The target was an endonuclease from Bacteroidota, possibly a single domain of it.

Target sequence: MSHYVYIIQSLIDFSFYKGYSADPVKRLKQHNEGDCHYSSTKTPWKLVYVELCNSKPEALKREKALKKYSHAQIENLIASSKNIIRKFISN

Starting nanobody, numbered sequentially like the target: EVQLVESGGGLVQAGGSLGLSCSASGLTISIESMGWYRQAPGKQREFVARINTSGKTYYADTVKGRFTISRDNAKNTVYLQMNSLKPEDTAVYYCSSIGLFGEVYWGQGTLVTVSS

Backbone model:
């Protein structure tokens, strides 16, 4: 089972949301359906960052750390070689 | 080609009502997350209402109890009924679709002006 941390960006206010999932694309769909209370008013969301973690505990630690990153730190992360988003975007 | 065409905008007095329609072609609204957004001059586009693929509805706090989103799958059309309108509701209203993989389409917008 794969353990990913992911970041999505609101197309309305450009804020970031950080999460953990085994399936970041399915999680994006859930956010855009409005099924996630804290993200429902900022749809549409787009997937901007995916990082593979070695284990669930490591992924949860990484998610927690990413929630403390500044907006600028997140932008740098998105542009970095750690970002494996190309494996998840078909277009 | 996907097209979303809004209609029903216009001038209305505060306290009044107005119904918006969004006619879709090139996609099937029952399998998309459909929504209404608005943008007032000089402001960011903001969420108004959504009807998702399961038919569940969501509203911005500023419009709850006054606005109702609905759809007619046979006509491939989404509606926004706006009641108890306020000058603060003045904006260009946009219909939007969000596909399974996050692909987003926007309509051209319809202007709603609420006079005091």
């Amino acid at each position: 089972m794969s353990h990913y941390v992911y970041i999505i960006q609101s197309l309305i206010d450009f804020s970031f949301y950080k999460g953990y999932s085994a399936d970041p694309v399915k999680r994006l769909k859930q956010h855009n359906e409005g099924d996630c209370h804290y993200s429902s008013t900022k749809t549409p969301w787009k997937l901007v960052y995916v990082e593979l973690c070695n284990s669930k505990p490591e992924a949860l630690k990484r998610e927690k750390a990413l929630k403390k990153y500044s907006h600028a730190q997140i932008e740098n992360l998105i542009a970095s070689s750690k970002n494996i988003i190309r494996k998840f975007i078909s277009n | 080609e996907v097209q979303l065409v809004e209609s029903g905008g216009g001038l209305v007095q505060a306290g009044g009502s107005l119904g918006l329609s969004c006619s879709a072609s090139g996609l099937t609204i029952s399998i998309e997350s459909m929504g209404w957004y608005r943008q007032a001059p000089g402001k960011q586009r903001e969420f108004v209402a959504r009807i998702n693929t399961s038919g569940k509805t969501y509203y911005a706090d500023t419009v709850k109890g006054r606005f109702t989103i609905s759809r007619d799958n046979a006509k491939n059309t989404v509606y926004l009924q706006m009641n108890s309108l306020k000058p603060e509701d003045t904006a260009v209203y946009y219909c939007s679709s969000i596909g399974l993989f996050g692909e987003v389409y926007w309509g051209q917008g319809t202007l709603v002006t609420v006079s005091s």

All structures and outcomes below were computed from models of the interface rather than measured.

## Mutant 1

L100D replaced a CDR3 leucine that lay against target Lys29. The binder bearing it was predicted to engage the target more tightly than the starting design, and became the working design. Asp100 kept the contact and added a salt bridge, suggesting that a carboxylate suited the lysine better than a hydrocarbon did.

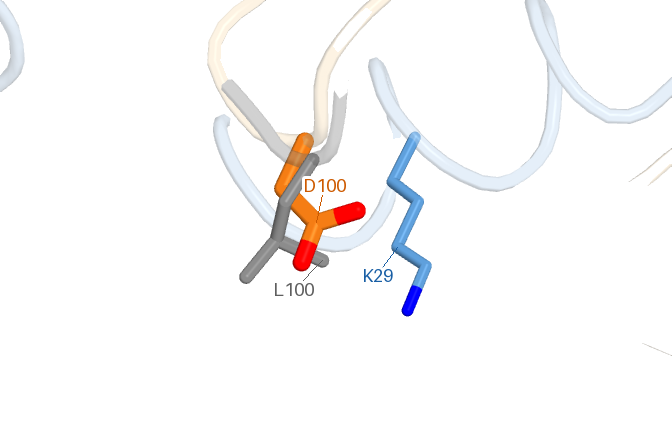
L100D beside target Lys29, with the old side chain gray, the new one orange and the target blue. Throughout, dashed lines are the polar contacts of just the one model drawn; the text counts only contacts that most of the models share.

## Mutant 2

N52Q and Y58D altered CDR2 residues that hydrogen-bonded to target Glu33 and to Gly34 and Asp35, respectively; I98D replaced a CDR3 contact with target Asn32 and Pro44. The mutant was expected to come out far behind the working design. No reliable complex emerged. Burying a charge against proline, or adding one near Asp35, could have been costly.

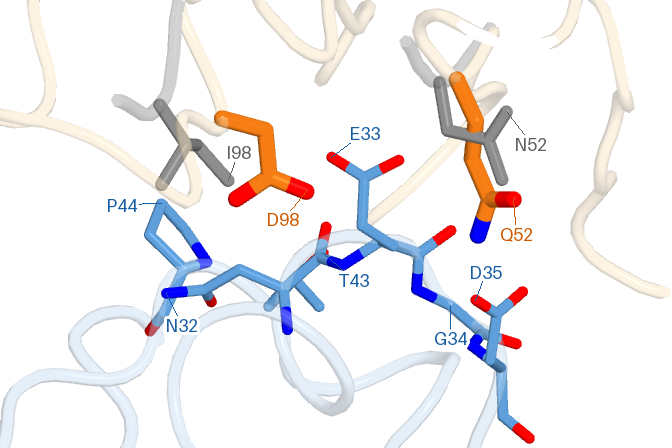
I98D and N52Q, overlaid on the earlier pose, near target Asn32, Glu33 and Pro44.

## Mutant 3

T53K removed a CDR2 threonine hydrogen-bonded to target Glu33, while I98F enlarged the residue against target Asn32 and Pro44. Predicted engagement waned sharply. The binder could not be placed with confidence, perhaps because one or both side chains were too large.

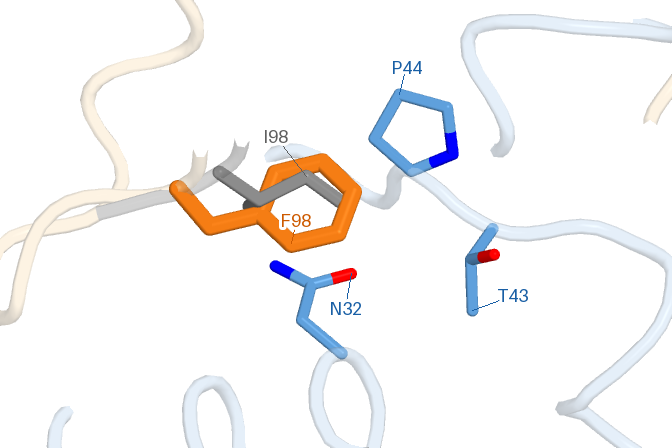
I98F near target Asn32, Thr43 and Pro44.

## Mutant 4

T53W replaced the same partner of target Glu33, and G102P a CDR3 glycine that grazed target Leu28, Asn32 and Trp45. The pair appeared to render the binder far less potent in modelled binding. Its position became uncertain; tryptophan may have crowded the interface, or proline distorted the loop.

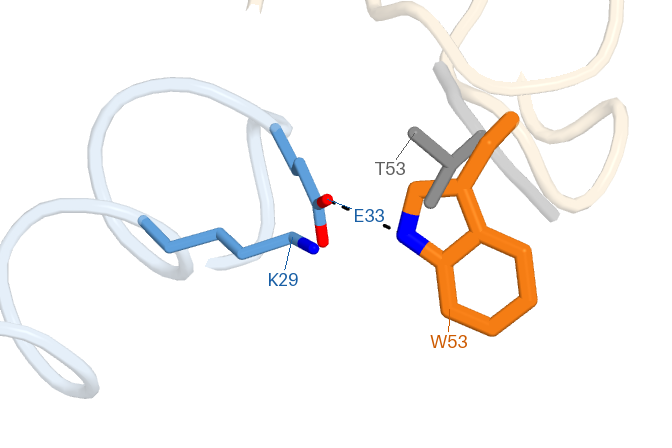
T53W near target Lys29 and Glu33.

## Mutant 5

D100G removed the salt bridge to target Lys29, and G102L added bulk near target Leu28, Asn32 and Trp45. This binder was predicted to engage much less tightly than the working design. No dependable arrangement was found, which could reflect the lost charge, crowding or both.

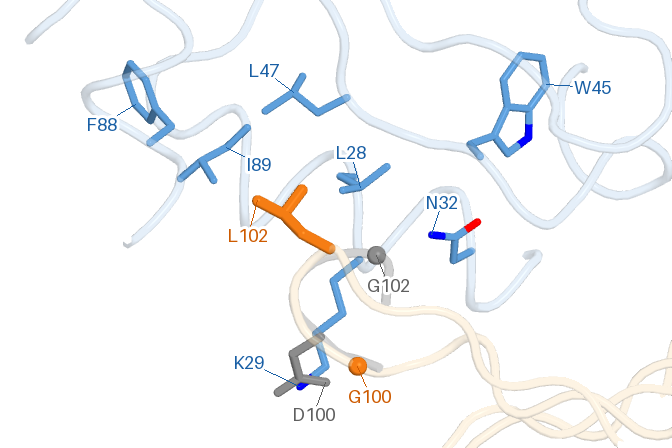
G102L and D100G near target Leu28, Lys29, Asn32 and Trp45.

## Mutant 6

K56R changed a CDR2 lysine with no steady target contact, and Y58N a tyrosine hydrogen-bonded to target Gly34 and Asp35. The mutant was expected to come out ahead, and became the working design. Arg56 formed a salt bridge with Asp35, Asn58 only brushed Glu33 and Gly34, and binder Arg50 settled against Gly34. The charge pair plausibly outweighed the tyrosine's lost bonds, though neither substitution was tried alone.

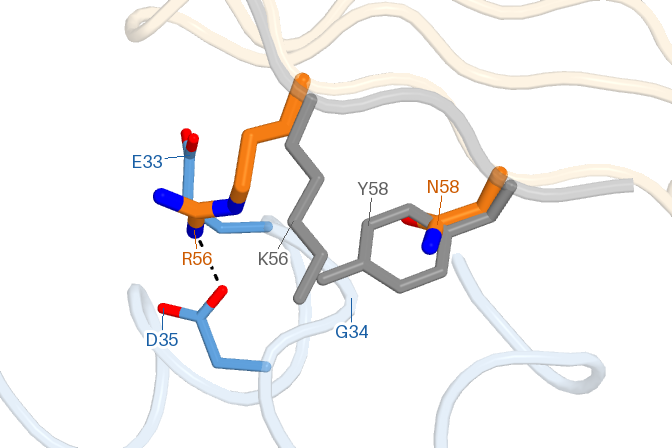
Y58N and K56R beside target Glu33, Gly34 and Asp35.

## Mutant 7

S33A removed a CDR1 hydrogen bond to the backbone of target Asn32, and F101I changed a CDR3 contact with target Val25. R50V replaced a CDR2 arginine that lay along target Glu33 and Gly34 and hydrogen-bonded to Ser40 and Thr43. Computed engagement fell steeply, and no credible complex formed. Valine could supply neither the arginine's reach nor its hydrogen bonds, a likely contributor.

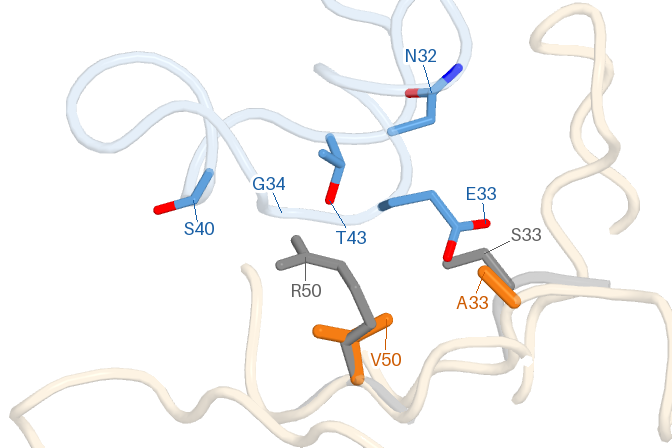
R50V and S33A, overlaid on the earlier pose, near target Asn32, Glu33, Ser40 and Thr43.

## Mutant 8

N58S shortened a residue lightly touching target Glu33 and Gly34, and G102I replaced the glycine near target Leu28, Asn32 and Trp45. Together they left the binder far less potent in predicted binding. Its placement was unresolved, as with every earlier replacement of Gly102, hinting that the loop needed glycine's size or flexibility.

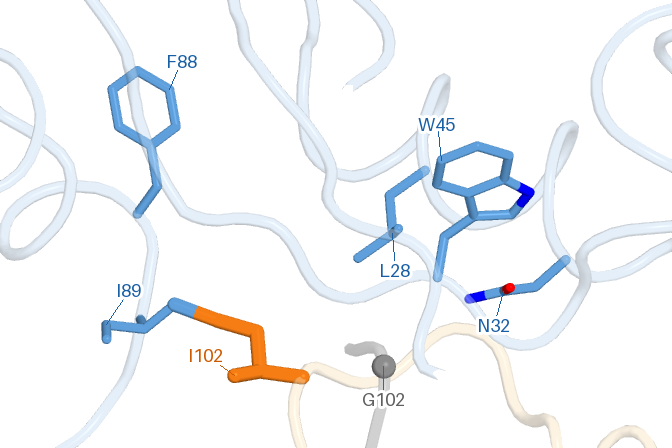
G102I near target Leu28, Asn32 and Trp45.

## Mutant 9

T53K and D100W replaced the binder's partners for target Glu33 and Lys29, respectively. The resulting binder was predicted to engage far less tightly than the working design. Lys53 scarcely reached Glu33, and binder Arg50 left Gly34. Trp100 rested on Val25 and Lys29, but this nonpolar contact apparently did not repay the lost polar bonds.

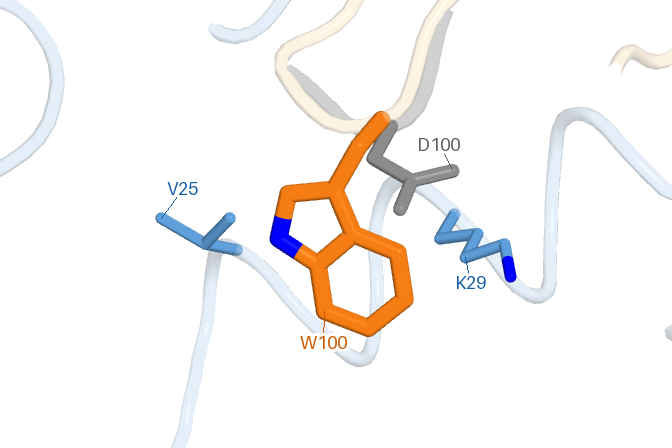
D100W beside target Val25 and Lys29.

## Mutant 10

S33T and N52V altered residues hydrogen-bonded to the backbone of target Asn32 and Glu33, respectively, while F101R replaced the ring against target Val25. The mutant was expected to come out ahead, and all three substitutions entered the working design.

Binder Thr33 only skimmed Asn32 and Glu33, Val52 lay against Glu33, and Arg101 hydrogen-bonded to the backbone of target Phe88. Binder Gln44 and Arg56 gained hydrogen bonds to the backbone of Ile12 and Glu33, respectively, while Thr53 lost its bonds to Glu33 and Arg50 its close packing with Thr43. The benefit may have come from this wider rearrangement and could not be assigned to one substitution.

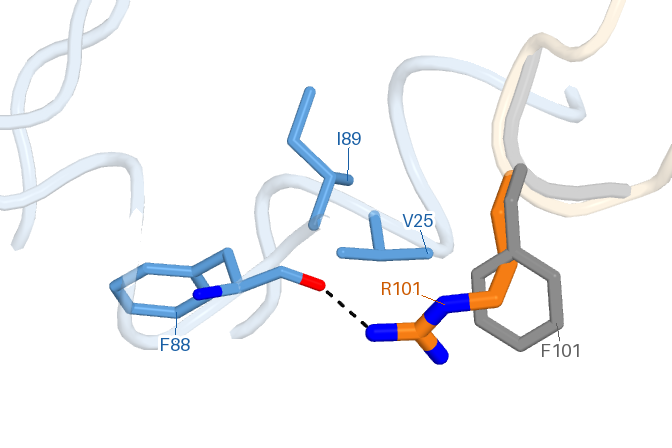
F101R near target Val25, Phe88 and Ile89.

## Mutant 11

R56Y and D100N removed the charges paired with target Asp35 and Lys29, and G102Y replaced the glycine near target Leu28 and Asn32. Predicted engagement dropped markedly. The model gave no trustworthy complex, consistent with losing the salt bridges while crowding CDR3.

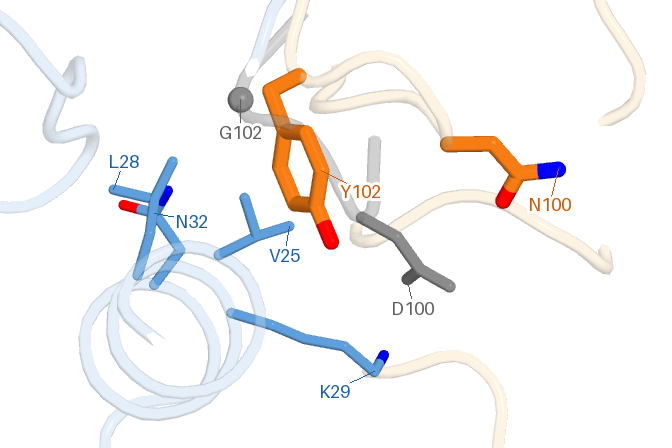
G102Y and D100N near target Leu28, Lys29 and Asn32.

## Mutant 12

R50N shortened the arginine bonded to target Ser40 and Thr43, and T53Y enlarged a threonine now only grazing target Glu33. The pair made the binder much less potent in computed binding. Asn50 bonded instead to the backbone of Asn32, and Tyr53 met Lys29. Binder Asn58 gained a bond to Glu33, while Gln44 lost its bond to Ile12. The new contacts seemingly could not replace the arginine's anchoring.

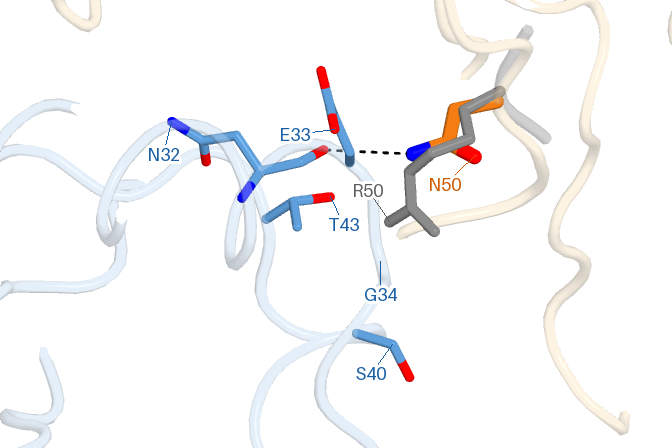
R50N near target Asn32, Ser40 and Thr43.

## Mutant 13

V52F enlarged the residue against target Glu33, and R101Y replaced the arginine bonded to target Phe88. This binder was predicted to engage far more weakly than the working design, with no convincing placement. Since an aromatic ring had earlier been accommodated at position 101, bulk at 52 was the likelier difficulty.

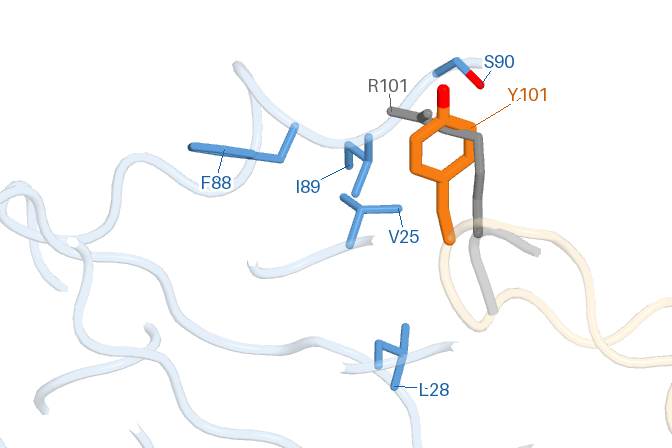
R101Y near target Val25, Phe88 and Ile89.

## Mutant 14

T53E and N58I changed residues that both lightly touched target Glu33, with Asn58 also near Gly34. The mutant was expected to finish far behind the working design. Glu53 formed a salt bridge with target Lys29, Ile58 remained marginal, and binder Arg50 regained its packing with Thr43, but Arg56 lost its backbone bond to Glu33. That loss, or repulsion between the glutamates, may have outweighed the new bridge.

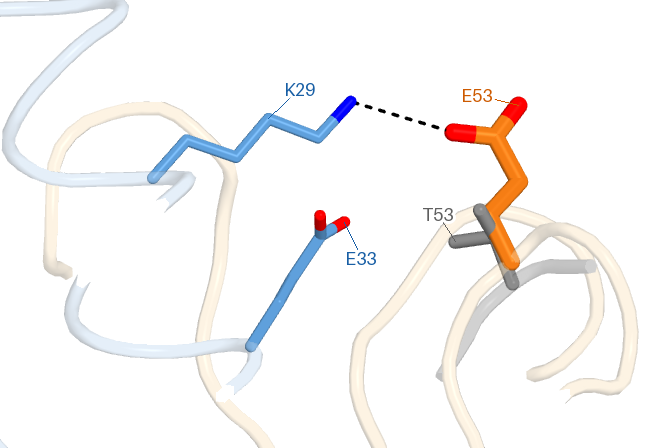
T53E beside target Lys29 and Glu33.

## Mutant 15

R56K, D100L and R101F restored starting residues in place of the partners for target Glu33 and Asp35, Lys29, and Phe88, respectively. Modelled engagement waned. Lys56 still paired with Asp35 but lacked the bond to Glu33; Leu100 contacted Val25 and Lys29, and Phe101 contacted Val25 and Ile89. Nonpolar packing again seemed a poorer option than the polar bonds it replaced.

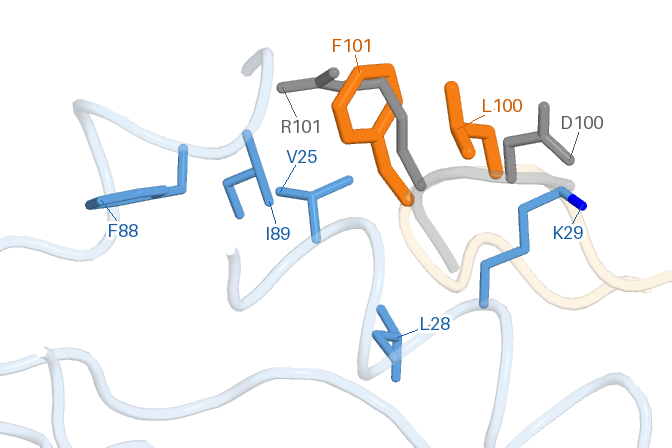
R101F and D100L near target Val25, Lys29 and Ile89.

## Mutant 16

N58R alone lengthened the residue at the edge of target Glu33 and Gly34. It rendered the binder far less potent in predicted binding. Arg58 and Arg50 gained bonds to the backbone of Gly34 and Asn32, respectively, but Arg56 lost its bond to Glu33, as in mutant 14. Another arginine may have disturbed its neighbours despite the acidic surface nearby.

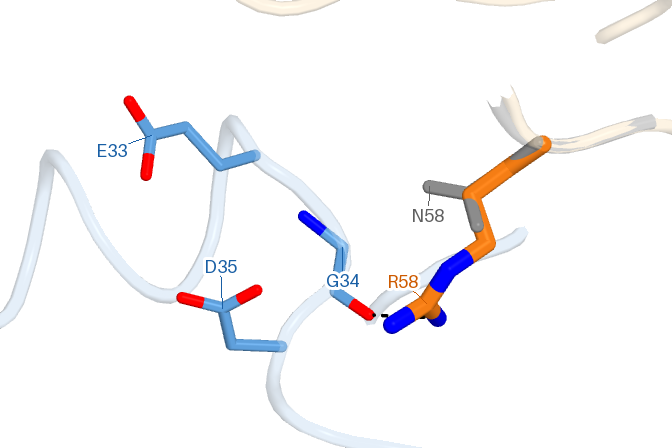
N58R beside target Glu33, Gly34 and Asp35.

## Mutant 17

S30G changed a CDR1 serine without steady target contact, D100L replaced the charged partner of target Lys29, and V104I enlarged a CDR3 residue against target Leu11 and Pro44. The binder was predicted to engage much less tightly than the working design. Gly30 remained out of contact and the other positions kept their neighbours, but the salt bridge vanished. That probably contributed, although the contacts did not explain so large a decline.

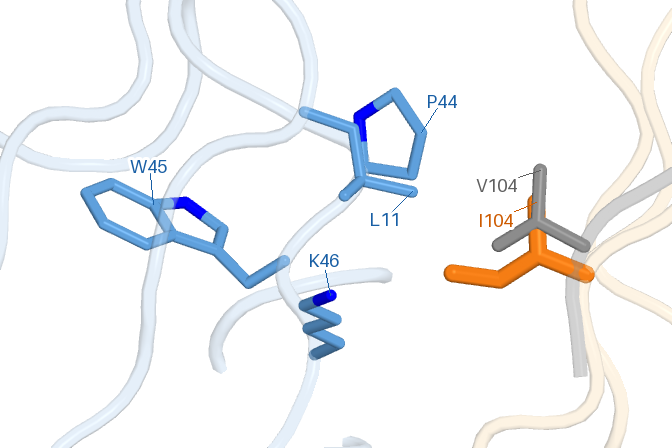
V104I beside target Leu11 and Pro44.

## Mutant 18

R50Y alone replaced the arginine that lay against target Glu33 and bonded to Ser40 and Thr43. The mutant was expected to fall far behind the working design, and yielded no reliable complex. Together with the valine and asparagine mutants, this suggested a need for arginine's long, flexible, hydrogen-donating side chain.

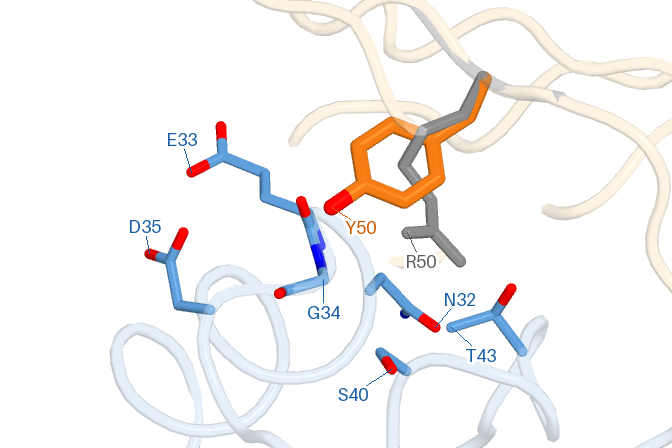
R50Y, overlaid on the earlier pose, near target Glu33, Ser40 and Thr43.

## The final design and the target's preferences

Mutant 10 was the best design overall, carrying S33T, N52V, K56R, Y58N, L100D and F101R. It had a confidently modelled interface and was predicted to bind far better than the starting nanobody.

Final sequence: EVQLVESGGGLVQAGGSLGLSCSASGLTISIETMGWYRQAPGKQREFVARIVTSGRTNYADTVKGRFTISRDNAKNTVYLQMNSLKPEDTAVYYCSSIGDRGEVYWGQGTLVTVSS

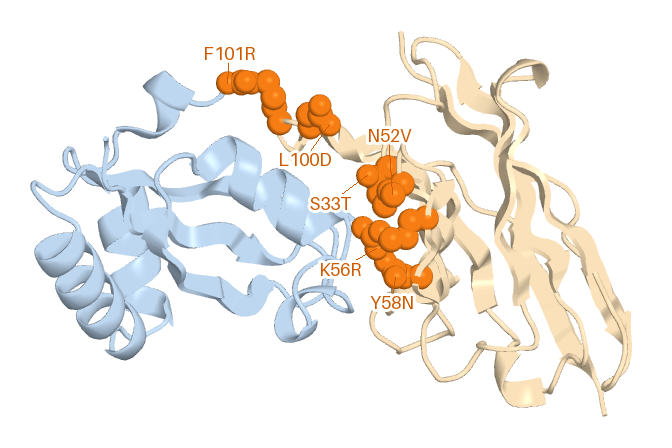
The final complex, with the target pale blue, the binder pale orange and side chains differing from the start as orange spheres.

The predictions favored polar anchors beside a largely nonpolar patch. In that patch, binder Tyr37, Ile98, Val104 and Trp106 gathered around target Pro44. Tyr37 also bonded to Thr43, Phe47 rested on Thr41, and Gln44 met Ile12 and Asp13, although these framework positions were never varied.

Single substitutions supported an acidic residue at binder position 100, facing target Lys29, and arginine at 50, reaching Ser40 and Thr43. Combined substitutions favored arginine at 56 for Glu33 and Asp35, arginine at 101 for the Phe88 backbone, and compact side chains at 52, 53 and 58. The models argued against arginine at 58 and, less directly, against replacing Gly102, putting charge or an aromatic ring at 98, or trading the polar anchors for hydrophobic contact.